Substitutions in an antibody Fv designed against a Selenomonas 4Fe-4S cluster-binding domain-containing protein

Target sequence: MSILVPLVSSGITMNEIPGRIAVYFELGNCTQGCPGCHSPHLSEQQVLAITPLEELEGIAETQATKGANAIVLMGGTTNGISKRDLIELLRRLSSILPVCLYSGSDDEEYDKDIARAASISWLKTGSYQKERGGLDNPRTNQRFYEVEEYICMDKSDTYLCVRTRFHDRTYLFQDNQKGDT

Starting Fv: VH: EVQLQESGPSLVKPSQTLSLTCSVTGDSISLYYWSWIRKFPGNKLEYMGYIDDDGTTYYHPSLKSRISITRDTSKNQYYLQLNSVTTEDTATYYCASNQPKVWGAGTTVTVSS VL: DIVLTQSPATLSVTPGDSVSLSCRASQSVYGGAHWYQQKSHESPRLLIKYANQRLSGIPSRFSGSGSGTDFTLSINSVETEDFGMYFCQQGRYDPPTFGGGTKLEIK

Computed backbone of the complex, before any changes:
Amino acid sequence: MSILVPLVSSGITMNEIPGRIAVYFELGNCTQGCPGCHSPHLSEQQVLAITPLEELEGIAETQATKGANAIVLMGGTTNGISKRDLIELLRRLSSILPVCLYSGSDDEEYDKDIARAASISWLKTGSYQKERGGLDNPRTNQRFYEVEEYICMDKSDTYLCVRTRFHDRTYLFQDNQKGDT
Amino acid sequence: EVQLQESGPSLVKPSQTLSLTCSVTGDSISLYYWSWIRKFPGNKLEYMGYIDDDGTTYYHPSLKSRISITRDTSKNQYYLQLNSVTTEDTATYYCASNQPKVWGAGTTVTVSS
Amino acid sequence: DIVLTQSPATLSVTPGDSVSLSCRASQSVYGGAHWYQQKSHESPRLLIKYANQRLSGIPSRFSGSGSGTDFTLSINSVETEDFGMYFCQQGRYDPPTFGGGTKLEIK
Repeated sequence: MSILVPLVSSGITMNEIPGRIAVYFELGNCTQGCPGCHSPHLSEQQVLAITPLEELEGIAETQATKGANAIVLMGGTTNGISKRDLIELLRRLSSILPVCLYSGSDDEEYDKDIARAASISWLKTGSYQKERGGLDNPRTNQRFYEVEEYICMDKSDTYLCVRTRFHDRTYLFQDNQKGDT
Repeated sequence: EVQLQESGPSLVKPSQTLSLTCSVTGDSISLYYWSWIRKFPGNKLEYMGYIDDDGTTYYHPSLKSRISITRDTSKNQYYLQLNSVTTEDTATYYCASNQPKVWGAGTTVTVSS
Repeated sequence: DIVLTQSPATLSVTPGDSVSLSCRASQSVYGGAHWYQQKSHESPRLLIKYANQRLSGIPSRFSGSGSGTDFTLSINSVETEDFGMYFCQQGRYDPPTFGGGTKLEIK
């Protein structure tokens, strides 16, 4: 009945979602095996706690009462978790606070489909490539998106559409002047 | 752009099966969760259930014994069946995208002898 | 099931008035409360998610506040197109549930 999550660690971060105090959940058992990966223990058998989703929910609920205003899931697309279970995991966490997915996948359309299906608010895409670095590197292959639901109405005032837009906000992680304002 | 349109009978007799179709345009039904929601006389809304992107369903516990949600991805349609209806099932039925929250126009179904 | 209690049941106002609609949950839903508008003969539309995040395209006269069990939708300077039903909804716990609604009507 419960989704089991290969949890490495959890805590609070201010760095993964610009302007937010987020509860993070870092997942293990990464199957990607990226050369030069900064988190190689996530692709190895050094993990950790197979944790029921209800425990993650409890952690997020507790931190929400203490002022957290977002959740970030670090992993999920390269961790042996089925697409179905990942969408359900993200949906259940999204019932508590708005959610960000940090994917290590290069299949950006797969990641965007998950983001739409789970109605998450932010999406990071892209595998770690040593020669390109992470989000703070100007040459990065990674992207950080803000996910916007947009209502478009025709001239007859009926609901004709809702669109999901992925706004590239990667620039927020680059340029040391971010904190000046 | 996603658009949803309900179709089906407006009148159903007690003990029969209510069958509704939701036709989706603008996006593939393989991408999102697709829901049925109904509004009773008196403006009470009830979430009935959904079918997700891989065909897995969730049903409201009070309806689980008599509800079925199915889909046909080749027609880009999903369906509601509600068995053994009573006059208490009289409502406006909406199909809706779970994410984003786009609703169809609604179809009013009366259950009456 | 989580019960959402909306008050008042009816608000009769003149265009230009400012109003507040209340939604109270039977237990904490944290940030997981949302607001819908339904005008006569129309489908519901989502106005605000996560208590206070207005969707793109929703007029700025709509705002939301609250967390946990108590939530408020505010409409600053009601316009004639705003009359209709307003529902809060929680999605934190299964089954998702809606409040009983507040009818906003012309005085």

The site on this Selenomonas protein spans several helices and a pair of strands. At the start, VH meets target Arg84, Arg91 and the stretch from Arg116 to Ser119, and reaches the strand around Val162. VL covers target Glu61, the segment from Ser94 to Pro98, and the strand from Glu148 to Ile151. Residues are numbered sequentially along each chain. All structures, and all judgments of whether a change helps or harms binding, are computed rather than measured. Each step is compared with the parent, the best design up to that point.

The first variant, with methionine in place of VH Tyr33, glutamine in place of VL Gly91 and phenylalanine in place of VL Arg92, shows far poorer predicted binding. In the parent, VH Tyr33 rests against target Arg91, VL Gly91 grazes Ser95, and VL Arg92 forms a salt bridge with Glu61 and a hydrogen bond to Ser95. The variant cannot be placed reliably on the target. Phenylalanine cannot supply those polar bonds, and glutamine may crowd the glycine's space, but the three effects cannot be separated.

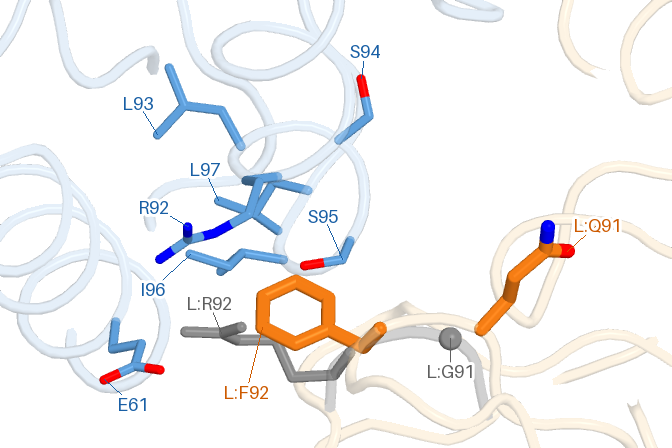
Phenylalanine in place of VL Arg92 and glutamine in place of VL Gly91 near target Glu61, Ser95 and Ile96, with old side chains gray, new ones orange and target residues blue. Dashes in these pictures mark polar contacts in a single prediction; the text goes by what most predictions agree on, which may be fewer bonds.

With arginine installed in place of VH Leu31, the Fv is predicted to be a far inferior binder. The leucine only brushes target Ala117, and the variant has no dependable binding geometry. A long cationic side chain may be hard to accommodate near target Arg116. The parent is kept.

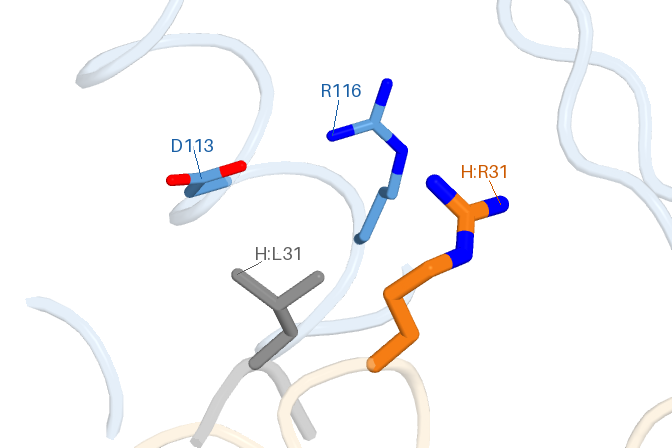
Arginine in place of VH Leu31, with target Asp113 and Arg116.

Consider isoleucine in place of VL Tyr50, which greatly worsens modelled binding. The tyrosine hydrogen-bonds to the backbone of target Ser94 and lies against Ser94, Leu97 and Pro98. No trustworthy complex emerges with isoleucine, which has no hydroxyl and is probably too short to cover the same surface.

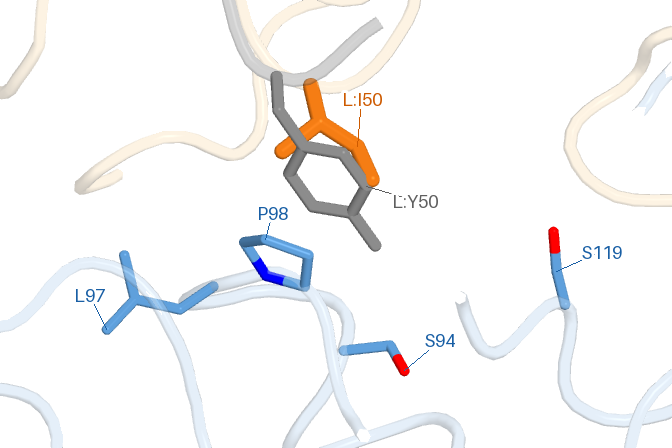
Isoleucine in place of VL Tyr50, with target Ser94, Leu97 and Pro98.

Carrying aspartate in place of VH Asn98, the Fv forms a predicted interaction far stronger than the parent's, and this variant becomes the parent. The asparagine has no consistent target contact, while the aspartate lightly touches Arg91, Arg116 and Ala117. Its negative charge plausibly suits the nearby arginines, although no salt bridge appears. The whole Fv also shifts. VH Tyr50 gains a hydrogen bond to target Arg84, and VH Lys101 bonds to the Arg116 backbone and settles against Val162. In exchange, VH Asp54 loses its salt bridge with target Arg84, and VL Tyr30 leaves Thr65.

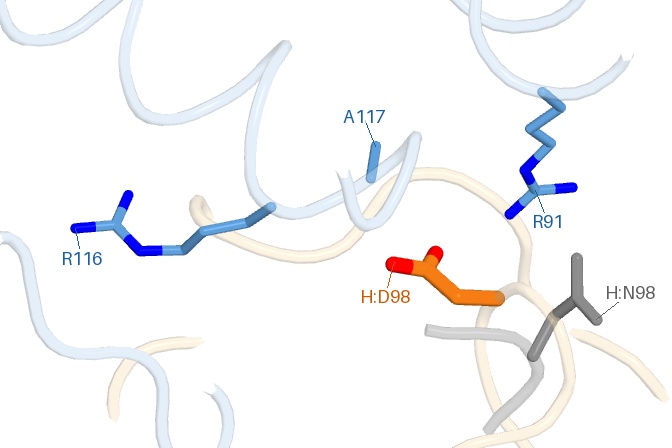
Aspartate in place of VH Asn98, with target Arg91, Arg116 and Ala117.

Introducing glutamate in place of VL Arg92 sharply lowers the predicted affinity. In the shifted parent, this arginine forms a salt bridge with target Glu57 and lies against the target's own Arg92 despite their like charges. The variant's placement is uncertain. Reversing the charge probably costs more at Glu57 than it recovers beside the target arginine.

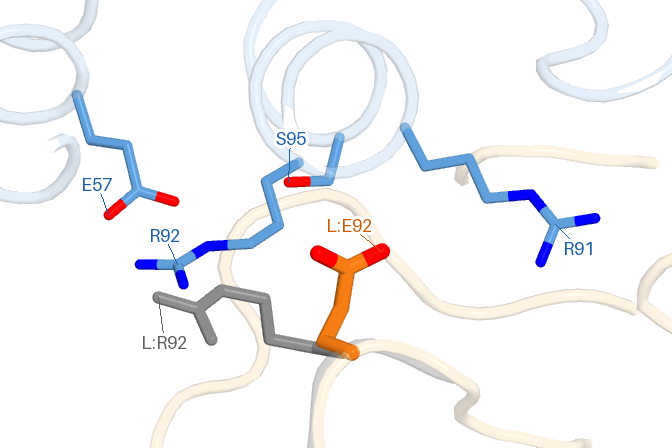
Glutamate in place of VL Arg92, with target Glu57, Arg91 and Arg92.

The variant with tryptophan in place of VH Tyr33 shows much poorer computed binding. The parent's tyrosine hydrogen-bonds to target Glu88 and rests on Arg91. Tryptophan loses the bond and scarcely reaches Arg91, suggesting that the larger ring cannot reproduce the phenol's fit. A new contact between VH Val102 and target Cys161 does not compensate.

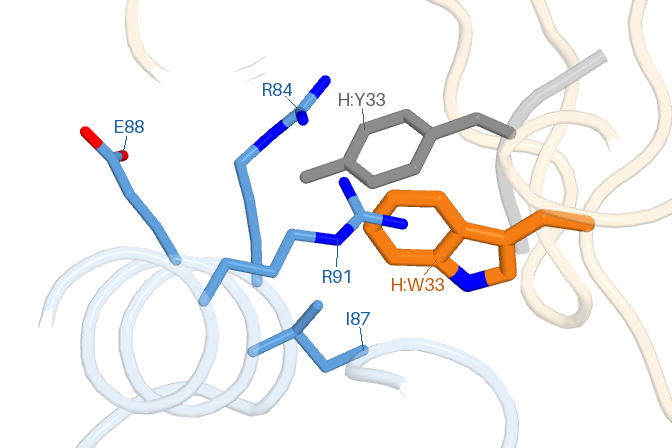
Tryptophan in place of VH Tyr33, with target Glu88 and Arg91.

With aspartate installed in place of VL Tyr30, the Fv is expected to be a much weaker binder. The tyrosine lies against target Glu61, whereas the variant finds no well-defined position. Aspartate removes the ring and would bring negative charge toward target Glu57 and Glu61, so repulsion is a likely cause.

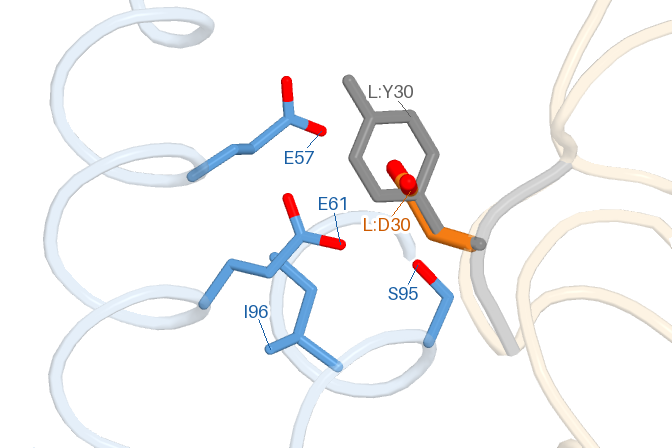
Aspartate in place of VL Tyr30, with target Glu57 and Glu61.

The next step puts aspartate in place of VL Arg92, which severely worsens predicted binding. As with glutamate, no reliable complex results. Neither acid can keep the salt bridge to target Glu57, and their shared outcome suggests that charge matters more here than the length of the acid.

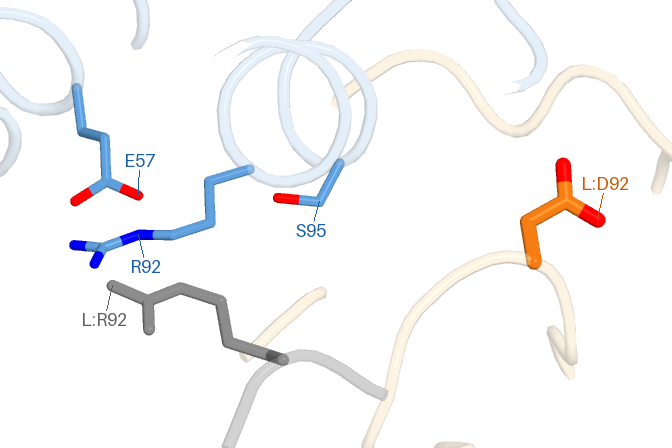
Aspartate in place of VL Arg92, with target Glu57, Arg92 and Ser95.

Carrying alanine in place of VH Thr56, the Fv forms a weaker modelled interaction than the parent. The threonine's glancing contact with target Arg84 disappears. Farther away, VH Gln5 and Ala105 lose contact with target Tyr159 as VH Val2 and Val102 take it up, and VH Glu1 meets Cys161. These scattered changes do not clearly explain the loss.

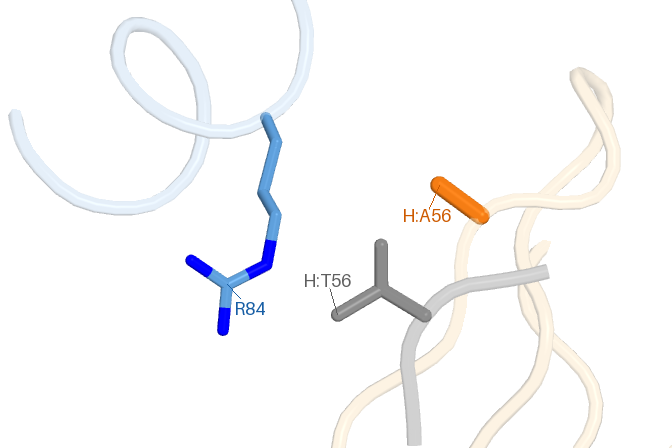
Alanine in place of VH Thr56, with target Arg84.

The variant with phenylalanine in place of VH Tyr32 shows better predicted binding and becomes the parent. The ring stays against target Lys83 and Ile87 and trades Ala117 for Arg84. The tyrosine hydroxyl makes no hydrogen bond to the target, so removing it may let the ring sit more comfortably among Ile87 and the aliphatic stems of the basic residues. The gain comes despite lost packing between VH Ala105 and target Tyr159, and between VL Lys49 and target Ser119.

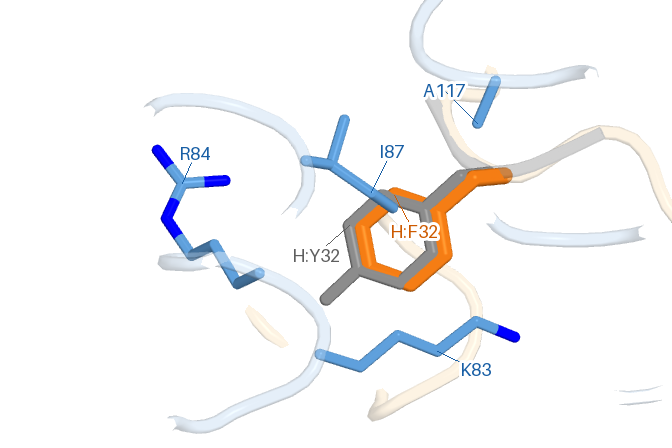
Phenylalanine in place of VH Tyr32, with target Lys83, Arg84, Ile87 and Ala117.

Introducing glutamate in place of VH Asp54, arginine in place of VH Lys101 and tyrosine in place of VL Pro96 leaves the predicted affinity about the same. Neither Asp54 nor Pro96 consistently reaches the target, whereas the glutamate skims Lys83 and Arg84 and the tyrosine hydrogen-bonds to Arg91. Arginine keeps the lysine's bonds to target Glu149 and the Arg116 backbone and adds packing against Arg116, but gives up the Ser119 hydrogen bond and the Val162 contact. Gains and losses may cancel, and the parent is retained.

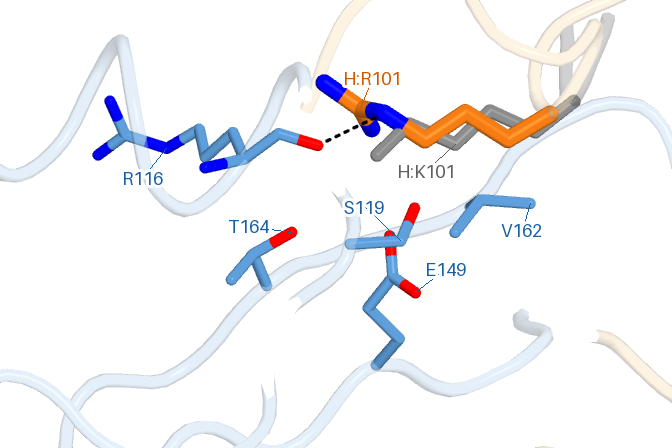
Arginine in place of VH Lys101, with target Arg116, Ser119, Glu149 and Val162.

With serine in place of VL Gly32, isoleucine in place of VL Leu55 and leucine in place of VL Ser56, the Fv is computed to be a far inferior binder. Position 32 grazes target Ser95 either way. Isoleucine stays on target Glu149 and Ile151 but exchanges Val162 for Tyr150. Leucine at 56 preserves the backbone hydrogen bonds to target Glu149 and Ile151 but loses the serine's bond to Glu148. A poorer fit along this strand is plausible, though no single substitution can be blamed.

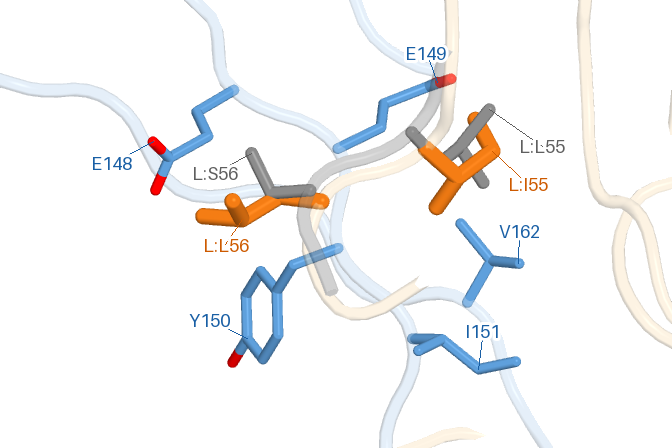
Leucine in place of VL Ser56 and isoleucine in place of VL Leu55, with target Glu148 to Ile151 and Val162.

Consider glutamate in place of VH Asp54, lysine in place of VL Tyr30 and tyrosine in place of VL Pro96, which together improve predicted binding and are carried forward. Where Tyr30 simply leans on target Glu61, lysine forms a salt bridge with it and lies along Glu57. VL Tyr96 again hydrogen-bonds to target Arg91, and VH Glu54 just reaches Lys83. Those two substitutions also appear in the earlier neutral step, which points toward the lysine, as does the poor result with aspartate at VL position 30. However, the neutral step also altered VH Lys101, so the effect of VL Lys30 is not isolated.

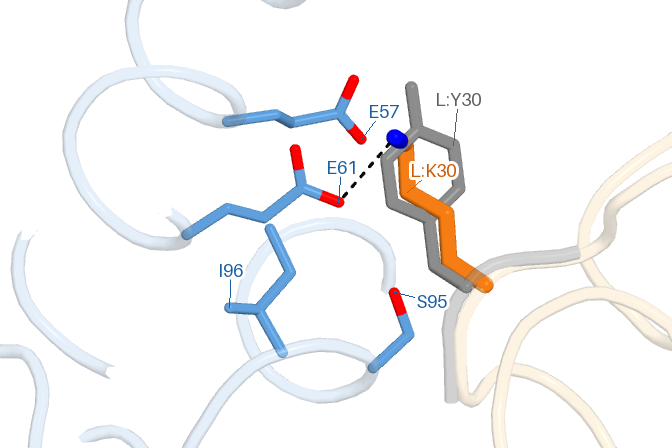
Lysine in place of VL Tyr30, with target Glu57 and Glu61.

Carrying threonine in place of VH Ile29, tryptophan in place of VH Phe32 and tyrosine in place of VL Gly32, the Fv has a far weaker predicted interaction than the parent. Ile29 has no regular target contact, Phe32 fits against target Lys83, Arg84 and Ile87, and Gly32 sits close to Ser95. The variant yields no credible placement. Either enlarged side chain could crowd the interface, and threonine could unsettle its loop, but the cause is unresolved.

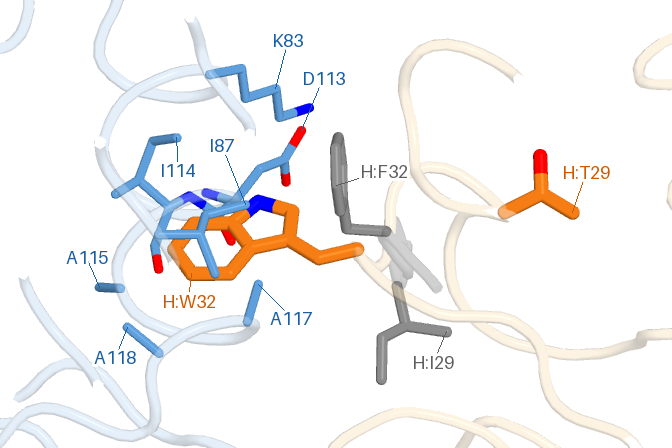
Tryptophan in place of VH Phe32 and threonine in place of VH Ile29, with target Lys83, Ile87, Asp113 and Ala117.

Introducing asparagine in place of VH Ile29 roughly preserves the computed affinity, and the parent stays. Unlike isoleucine, asparagine makes marginal contact with target Asp113, and neighbouring VH Ser30 comes to rest on Arg116. Meanwhile VH Tyr33 loses its contacts with target Glu88 and Arg91, which may offset any benefit.

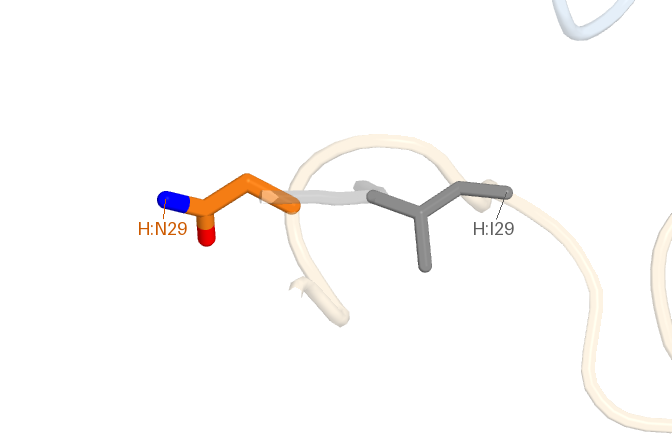
Asparagine in place of VH Ile29, with no target residue near enough to be drawn.

The best design overall carries VH Phe32, Glu54 and Asp98 together with VL Lys30 and Tyr96. It is predicted to bind far better than the starting Fv, and its interface is modelled with confidence.

Final Fv: VH: EVQLQESGPSLVKPSQTLSLTCSVTGDSISLFYWSWIRKFPGNKLEYMGYIDDEGTTYYHPSLKSRISITRDTSKNQYYLQLNSVTTEDTATYYCASDQPKVWGAGTTVTVSS VL: DIVLTQSPATLSVTPGDSVSLSCRASQSVKGGAHWYQQKSHESPRLLIKYANQRLSGIPSRFSGSGSGTDFTLSINSVETEDFGMYFCQQGRYDPYTFGGGTKLEIK

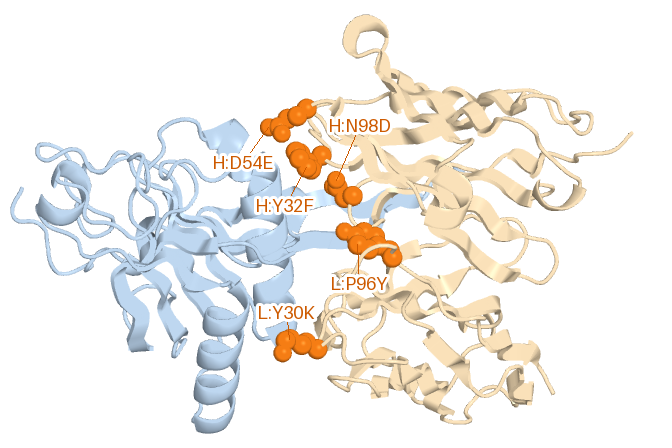
The whole final complex, with the target pale blue, the Fv pale orange and the side chains that differ from the start as orange spheres.

The predictions favor a binder that matches the target's local charges. Target Glu57 and Glu61 call for basic side chains at VL positions 30 and 92, where acids are strongly disfavored. The region around target Arg91 and Arg116 favors aspartate over asparagine at VH position 98, the only single substitution with a large predicted gain. Lysines at VH 101 and VL 49 pair with target Glu149.

Along the helices, the predictions favor single aromatic rings: phenylalanine at VH 32 for packing, and tyrosine at VH 33 and VL 50, where hydrogen bonds also form. VH Tyr50 and VL Tyr96 add bonds to target Arg84 and Arg91, while VL Leu55 and Ser56 supply a nonpolar and a small polar side chain against the Glu148 to Ile151 strand. The models argue against tryptophan at VH 33, isoleucine at VL 50, arginine at VH 31 and, less strongly, alanine at VH 56. Tryptophan at VH 32, replacement of VL Leu55 and Ser56, and larger residues at VL Gly32 or Gly91 also look unfavorable, though that evidence comes only from combined substitutions.